# Side chain by side chain: a minibinder for a TetR-type protein

The target is an HTH tetR-type domain-containing protein, or possibly one domain of it: MARPRKFDEQALLDAATELFWSQGYDETSVDDVSTASGVGNGSIYAAYGSKQGLFLAVFERYCDRRAAFVEGVMDASYDSAREAARAFFDAIIVDCSTQPGRRGCLMINSMASLGPKVPEVAAAGRRSTARMEQSLTDRLSEVLERSGDELATVSANLVLVSQGLIQLSRQGVPRERLDEIAAVSFDALPDAA

The starting design is a 63-residue minibinder: MEELRKMLYRIFKNLNKENTLFLAYIYLSQKYVDEDVIEIIKEIFKEKGLEKEFEEIYKSVKQ

Folding the sequences together gives this model.
């Protein structure tokens, strides 16, 4: 508890998340965030150091929430691998296809634009992706009664497809079509152990 | 609308209470939330006996 300022940090990060996600990193200023949040520029700089520092706080929180979201879906009982994968894809498709402006996923968008230049962006994105893959591996291993080693590539493939679906959603592909594409992946899984 | 409803029902079907609340928070905590998502999650919470918890989440994210 080392912060000298008293502002609602979660509300600030929510406002910043909306701006960075909708406008992009380059097009968003700390002034924009200050205006949207009601938190003064000085307080923001004191807390985060720079626009990049503010963005990293936003991004790391988003990535953590993204992984926790997938972990929450996978932390349930499923009768089959197909049912588990279907729930995973449903969760992703609902999220991306109901975003205002079909803006995709902040993690994927930022990894593409900033990952090569900013090691912390790449690292946070990789950690989140690894958590999602492990979560799928753990659930599929349990349902299929197979080792996680046998299923790691399957899980990576499911995550890969989900990221492609997010990009298609960003391009305006209808939810129904995203579901049809996802079904190719989950229908390929065994029915039972 | 019907596909969205089916997807949300499948997502929430097997969740325990903690994850039900968490996922609802994630979907509802965005500044601009699709009205259909709000309505369907409210229905799901009613069926799970979690109407009070829905109202608490919605109030907290609505500001």
């Amino acid at each position: 508890m080392a912060r000298p300022r008293k502002f609602d940090e979660q509300a600030l990060l929510d406002a910043a998340t909306e701006l960075f996600w909708s406008q992009g990193y380059d097009e968003t200023s700390v002034d924009d965030v200050s205006t949207a949040s009601g938190v003064g520029n000085g307080s923001i700089y004191a807390a985060y150091g720079s626009k990049q520092g503010l963005f990293l706080a936003v991004f790391e929180r988003y990535c953590d929430r993204r992984a926790a979201f997938v972990e929450g879906v996978m932390d349930a009982s499923y009768d089959s691998a197909r049912e588990a994968a279907r729930a995973f894809f449903d969760a992703i498709i609902v999220d991306c296809s109901t975003q205002p402006g079909r803006r995709g996923c902040l993690m994927i968008n930022s990894m593409a634009s900033l990952g090569p230049k900013v090691p912390e962006v790449a690292a946070a994105g990789r950690r989140s992706t690894a958590r999602m893959e492990q979560s799928l591996t753990d659930r599929l291993s349990e349902v299929l009664e197979r080792s996680g080693d046998e299923l790691a590539t399957v899980s990576a493939n499911l995550v890969l497809v989900s990221q492609g679906l997010i990009q298609l959603s960003r391009q305006g592909v209808p939810r129904e079509r995203l579901d049809e594409i996802a079904a190719v992946s989950f229908d390929a899984l065994p029915d039972a152990a | 609308m019907e596909e969205l409803r089916k997807m949300l029902y499948r997502i929430f079907k097997n969740l325990n209470k903690e994850n039900t609340l968490f996922l609802a928070y994630i979907y509802l905590s965005q500044k601009y939330v699709d009205e259909d998502v709000i309505e369907i999650i409210k229905e799901i919470f009613k069926e799970k006996g979690l109407e009070k918890e829905f109202e608490e989440i919605y109030k907290s994210v609505k500001q």

The site is mostly helical. Binder helix 1 lies against target D90, A91, I93 and V94 and reaches R175, while binder helix 2 covers target A68, F69, G72 and V73. Acidic target residues, including D75, E83 and D95, border these nonpolar surfaces.

All structures and outcomes here are a model's predictions, plausible but untested by experiment. Each design makes one binder mutation in the working design, the best variant so far, and is compared with it.

## Design 1: Y32F

What happens when a loop tyrosine loses its hydroxyl?

Result: Predicted binding is stronger, and Y32F enters the working design. Both rings rest on target P100, so the contacts do not explain the gain. A less polar ring may simply suit the proline's hydrocarbon surface.

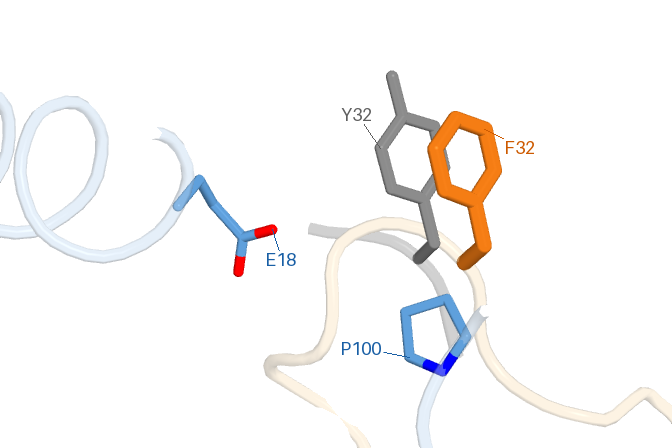
Y32F beside target E18 and P100, with the old side chain gray, the new one orange and target residues blue. Only one of the repeated predictions is pictured each time, with dashes for its possible hydrogen bonds; the text counts only contacts that most of the models share.

## Design 2: Y25W

How does a larger aromatic fare at position 25 in helix 2?

Result: Predicted affinity decreases, so Y25 stays. The tyrosine only grazes target R65. With tryptophan, the model cannot place the binder reliably, which leaves the cause unclear.

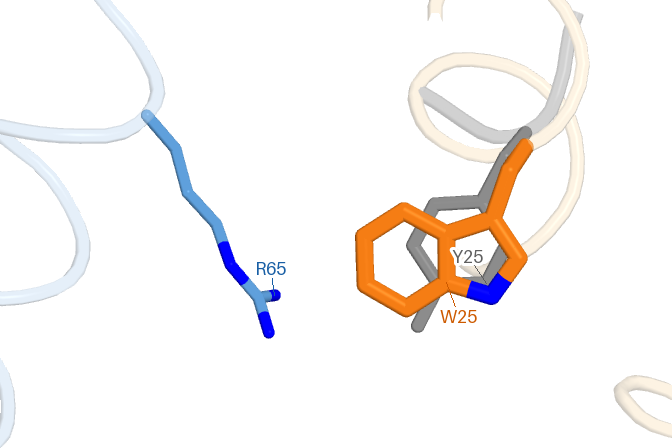
Y25W near target R65.

## Design 3: F22K

What does lysine do in place of this helix 2 phenylalanine?

Result: Predicted binding is weaker, and F22 remains. The ring lies against target A68 and F69, whereas lysine forms a salt bridge with target D75. Binder R10 gains a salt bridge to target D179, but binder I11, N14 and N19 lose interactions with target V94, S77 and G72, respectively. The new charge pairs apparently do not repay these losses.

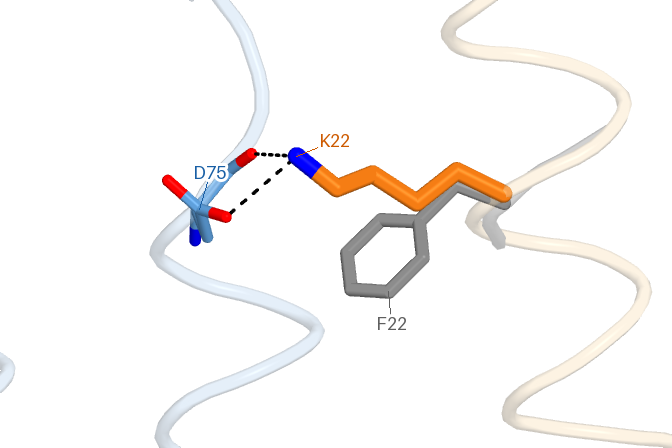
F22K and target D75, with the old binder overlaid on the new pose.

## Design 4: F22V

How does small, nonpolar valine compare at the same position?

Result: Predicted affinity decreases sharply, and the mutation is dropped. No dependable bound arrangement emerges. Valine may be too short to replace the ring against target A68 and F69 in this version of the binder.

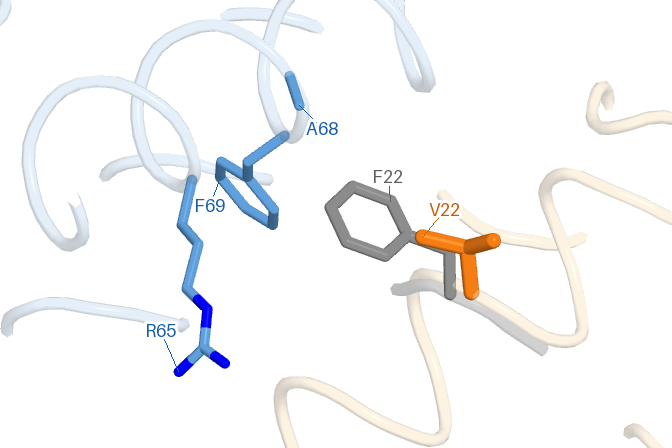
F22V with target R65, A68 and F69.

## Design 5: R10D

What follows from reversing a charge in helix 1?

Result: Predicted binding is far weaker, so R10 is kept. The arginine forms a salt bridge with target D90 while lying against the like-charged target R86. Aspartate could favor R86 but repel D90. That repulsion is a plausible cause, though the mutant complex is too uncertain to confirm it.

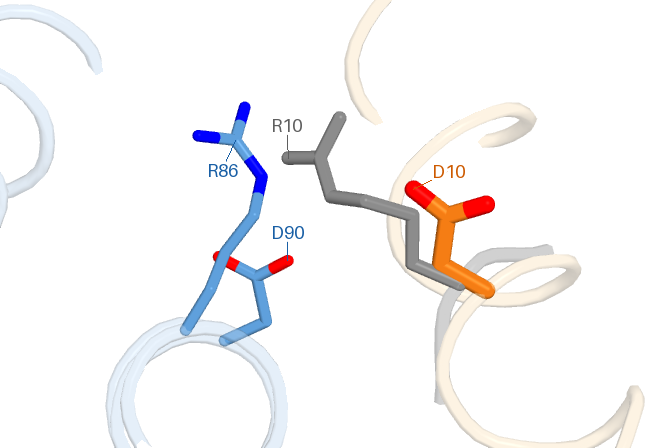
R10D beside target R86 and D90.

## Design 6: F22L

What about leucine, closer in size to phenylalanine, at position 22?

Result: Predicted affinity decreases greatly, and F22 again stays. As with valine, the binder has no trustworthy placement. At this stage, nonpolar character alone seems insufficient to replace the ring on target A68 and F69.

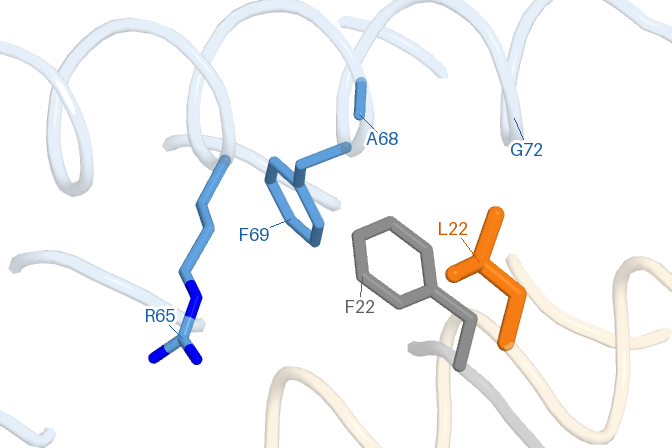
F22L with target R65, A68, F69 and G72.

## Design 7: I26Y

What happens when isoleucine becomes tyrosine one turn along helix 2?

Result: Predicted binding is much stronger, and I26Y joins Y32F in the working design. Both side chains touch target F69, but tyrosine can offer it a broad aromatic surface, which may improve the fit. Elsewhere, binder N14 gains a hydrogen bond to target E83.

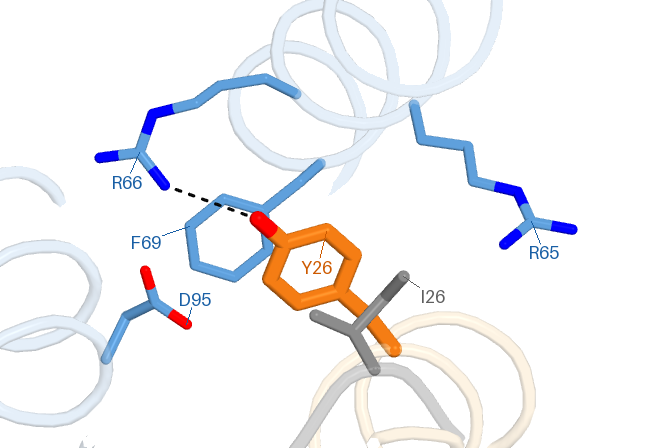
I26Y among target R65, R66, F69 and D95.

## Design 8: I11Y

How does the same substitution play out in helix 1?

Result: There is a large decrease in predicted affinity, so I11 remains. Isoleucine sits against target D90, A91 and V94, while tyrosine trades V94 for A87. Binder N14 and Y27 also lose their hydrogen bonds to the target backbone at S77 and A91. The ring probably takes up too much room and displaces its neighbors.

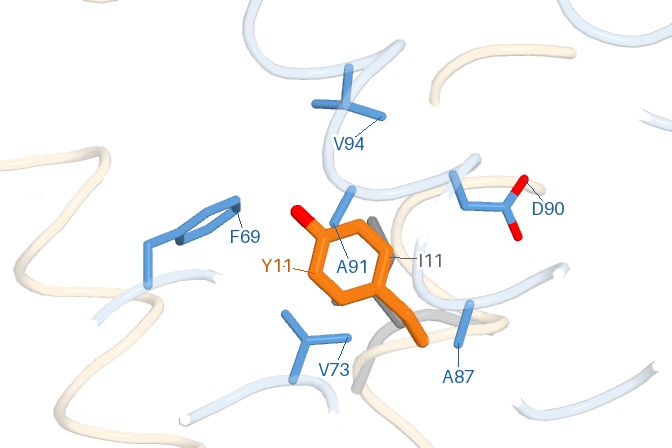
I11Y amid target F69, V73, A87, D90, A91 and V94.

## Design 9: Y26M

What if flexible methionine replaces the tyrosine at position 26?

Result: Predicted binding is much weaker, and Y26 stays. Methionine still meets target F69 and also reaches R65, but binder N19 slips off target G72 and binder F22 off target F69. A rigid ring may seat helix 2 in a way that a flexible chain cannot.

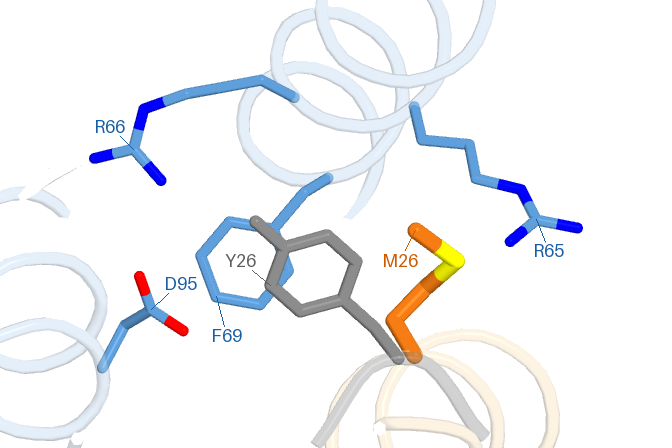
Y26M with target R65, R66, F69 and D95.

## Design 10: F22K

How does lysine fare at position 22 now that Y26 is present?

Result: Predicted affinity is about the same, and the working design keeps F22. Lysine gives up the ring's contacts with target A68 and F69 and finds no lasting partner. Binder Y26 gains contact with target D95, while binder L23 loses target G72. This mutation was costly alongside I26, so Y26 appears to make the ring at position 22 dispensable.

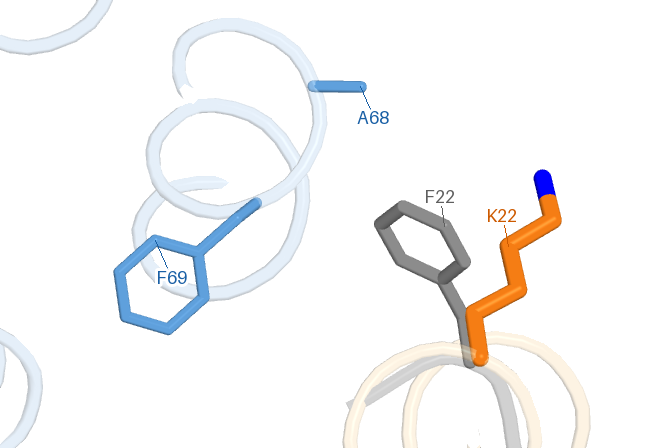
F22K near target A68 and F69.

## Design 11: L15Y

What does tyrosine do in the loop between helices 1 and 2?

Result: Predicted binding is far weaker, so L15 is retained. Leucine only brushes target G72, V73 and A76, and tyrosine makes no consistent contact. Binder F22 picks up target G72, but binder N14 no longer rests on target S77. The extra bulk may distort the loop, though these small changes hardly explain so large a loss.

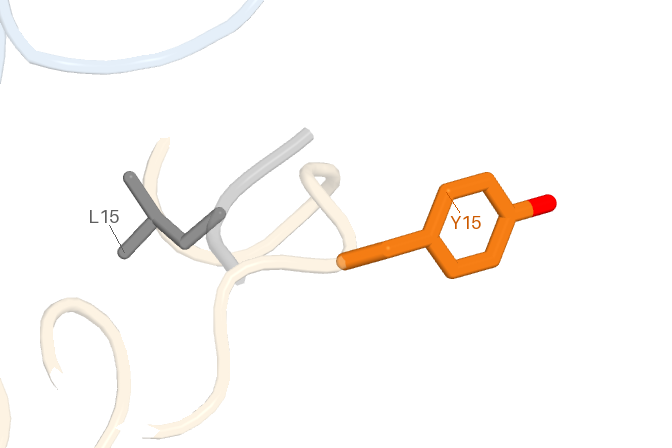
L15Y with the old binder overlaid on the new pose and no target residue near enough to draw.

## Design 12: Y26Q

How does polar glutamine compare with tyrosine at position 26?

Result: Predicted affinity decreases steeply, and Y26 remains. Glutamine still touches target F69, but as with methionine, binder N19 loses target G72 and binder F22 loses target F69. Isoleucine, methionine and glutamine all reach F69 yet trail tyrosine by far, suggesting that the shape and chemistry of the contact matter.

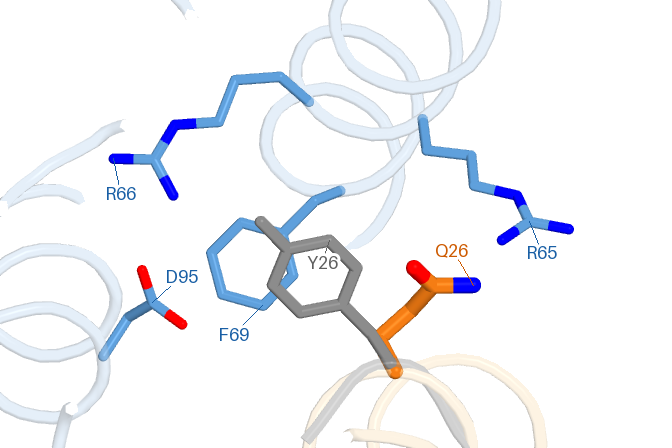
Y26Q among target R65, R66, F69 and D95.

## Design 13: I11L

What happens if position 11 keeps its size but changes its branching?

Result: Predicted binding is weaker, so I11 stays. Leucine keeps target A91 and gains V73, but leaves D90 and V94. The salt bridge from binder K13 to target E83 also disappears. Both replacements for I11 lose V94, which suggests that isoleucine's shape suits this spot.

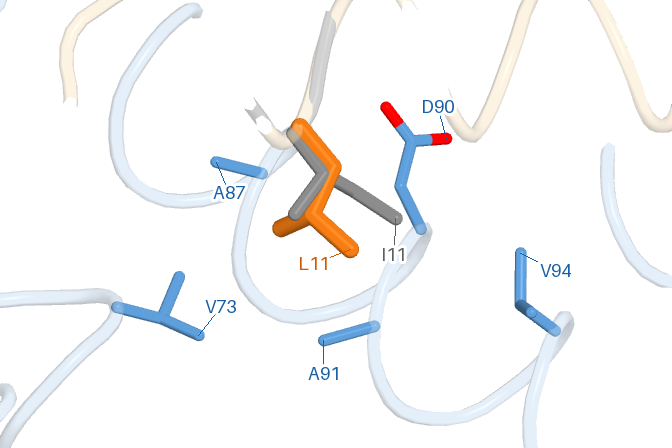
I11L with target V73, A87, D90, A91 and V94.

## Design 14: L23Y

What is the effect of an aromatic ring at position 23 in helix 2?

Result: Predicted affinity decreases greatly, and the mutation is set aside. Leucine covers target F69, G72 and V73, whereas tyrosine misses G72. Binder N14 and N19 gain interactions with target Y78 and G72, but hydrogen bonds to the target backbone at S77 and A91 vanish, and binder I11 leaves target V94. As with I11Y, crowding is a likely cause.

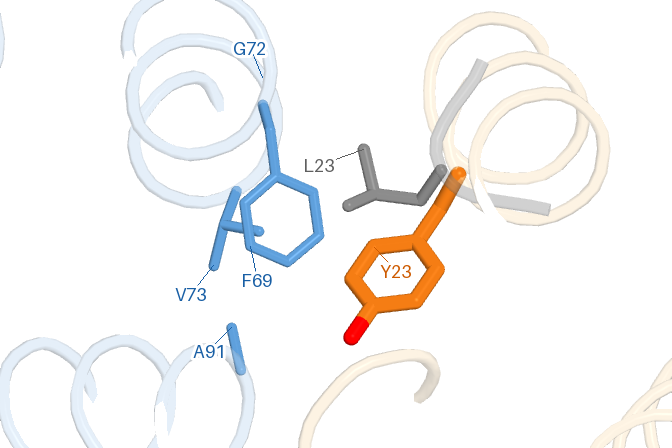
L23Y beside target F69, G72, V73 and A91.

## Design 15: L23V

And what is the effect of valine there?

Result: Predicted affinity increases, and L23V joins Y32F and I26Y. Valine touches the same target residues as leucine: F69, G72 and V73. Binder L15 now settles on target V73 and binder Y26 on target D95, although binder F22 leaves target F69. The shorter side chain may let the surrounding surfaces draw closer.

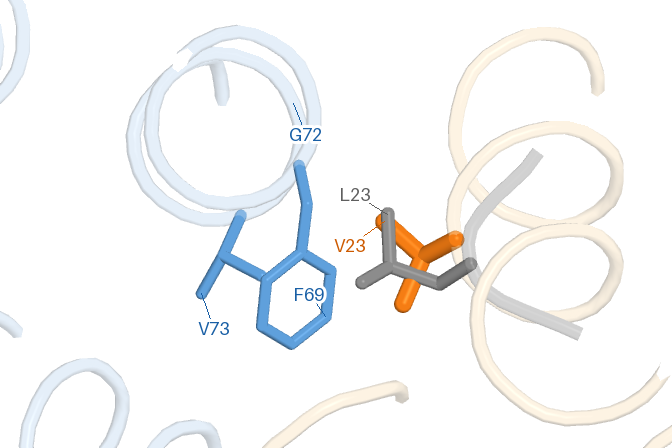
L23V against target F69, G72 and V73.

## Design 16: N19Y

What happens when an asparagine early in helix 2 becomes tyrosine?

Result: Predicted binding is weaker, so N19 is kept. Asparagine rests on target G72 and hydrogen bonds to both the side chain and backbone of target D75. Tyrosine touches both residues but lacks the backbone bond. Binder Y26 gains a hydrogen bond to target D95, while binder N14 loses one to target E83. The compact amide seems the better match for D75.

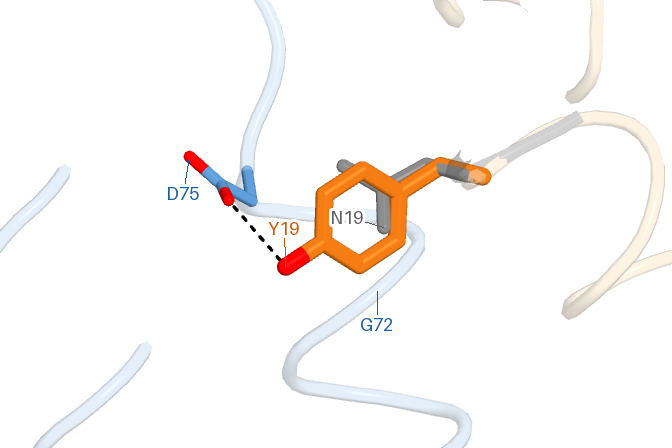
N19Y with target G72 and D75.

## Design 17: F22N

How does small, polar asparagine fare at position 22?

Result: Predicted binding is essentially unchanged, and F22 stays. By now the ring touches only target A68, and asparagine has no stable partner. Binder Y26 gains contact with target R65 and a hydrogen bond to target D95, while binder F32 loses target E18. Again, position 22 seems to matter little with Y26 present.

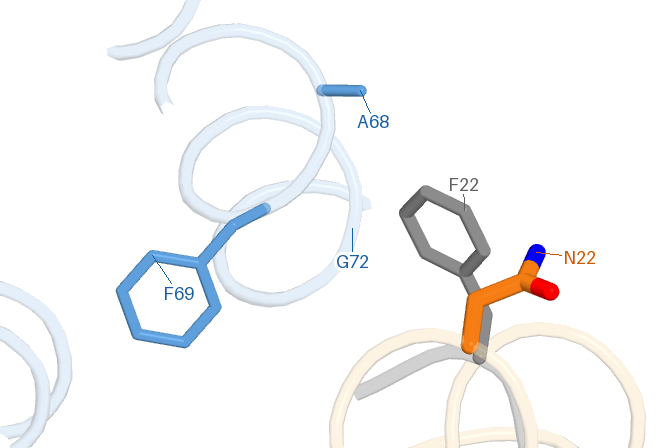
F22N near target A68, F69 and G72.

## The best design: L23V+I26Y+Y32F

Design 15 ranks highest, with far stronger predicted binding than the start and a confidently modelled interface.

Its sequence is: MEELRKMLYRIFKNLNKENTLFVAYYYLSQKFVDEDVIEIIKEIFKEKGLEKEFEEIYKSVKQ

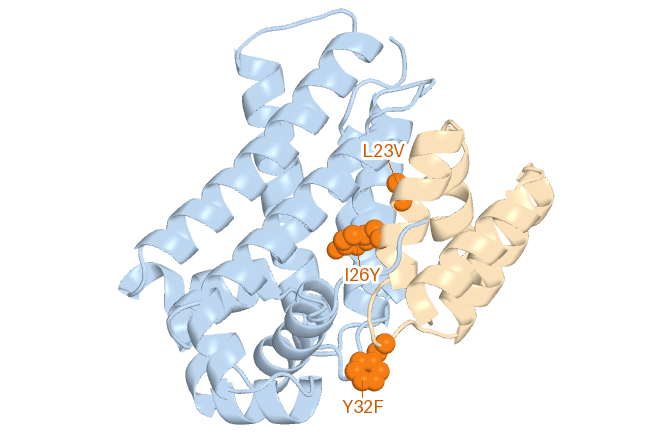
The whole complex, with the target pale blue, the binder pale orange and the L23V+I26Y+Y32F side chains as orange spheres.

## What this target wants

The predictions favor closely fitted nonpolar side chains at the center: isoleucine at binder position 11 against target A91 and V94, and valine at 23 against target F69, G72 and V73. They strongly favor tyrosine at 26, which in the final model lies against target F69 and D95 and hydrogen bonds to target R66. With it present, position 22 tolerates lysine or asparagine. Binder M7 and Y27 also cover target V94, though neither is varied here.

Around this center, the predictions favor arginine at binder position 10 for target D90, asparagine at 19 for target D75, and phenylalanine at 32 for target P100. They disfavor tyrosine at 11, 15, 19 or 23, leucine at 11, tryptophan at 25, aspartate at 10, and the nonaromatic residues tried at 26. In particular, they argue against extra bulk that costs the binder its hydrogen bonds to the target backbone.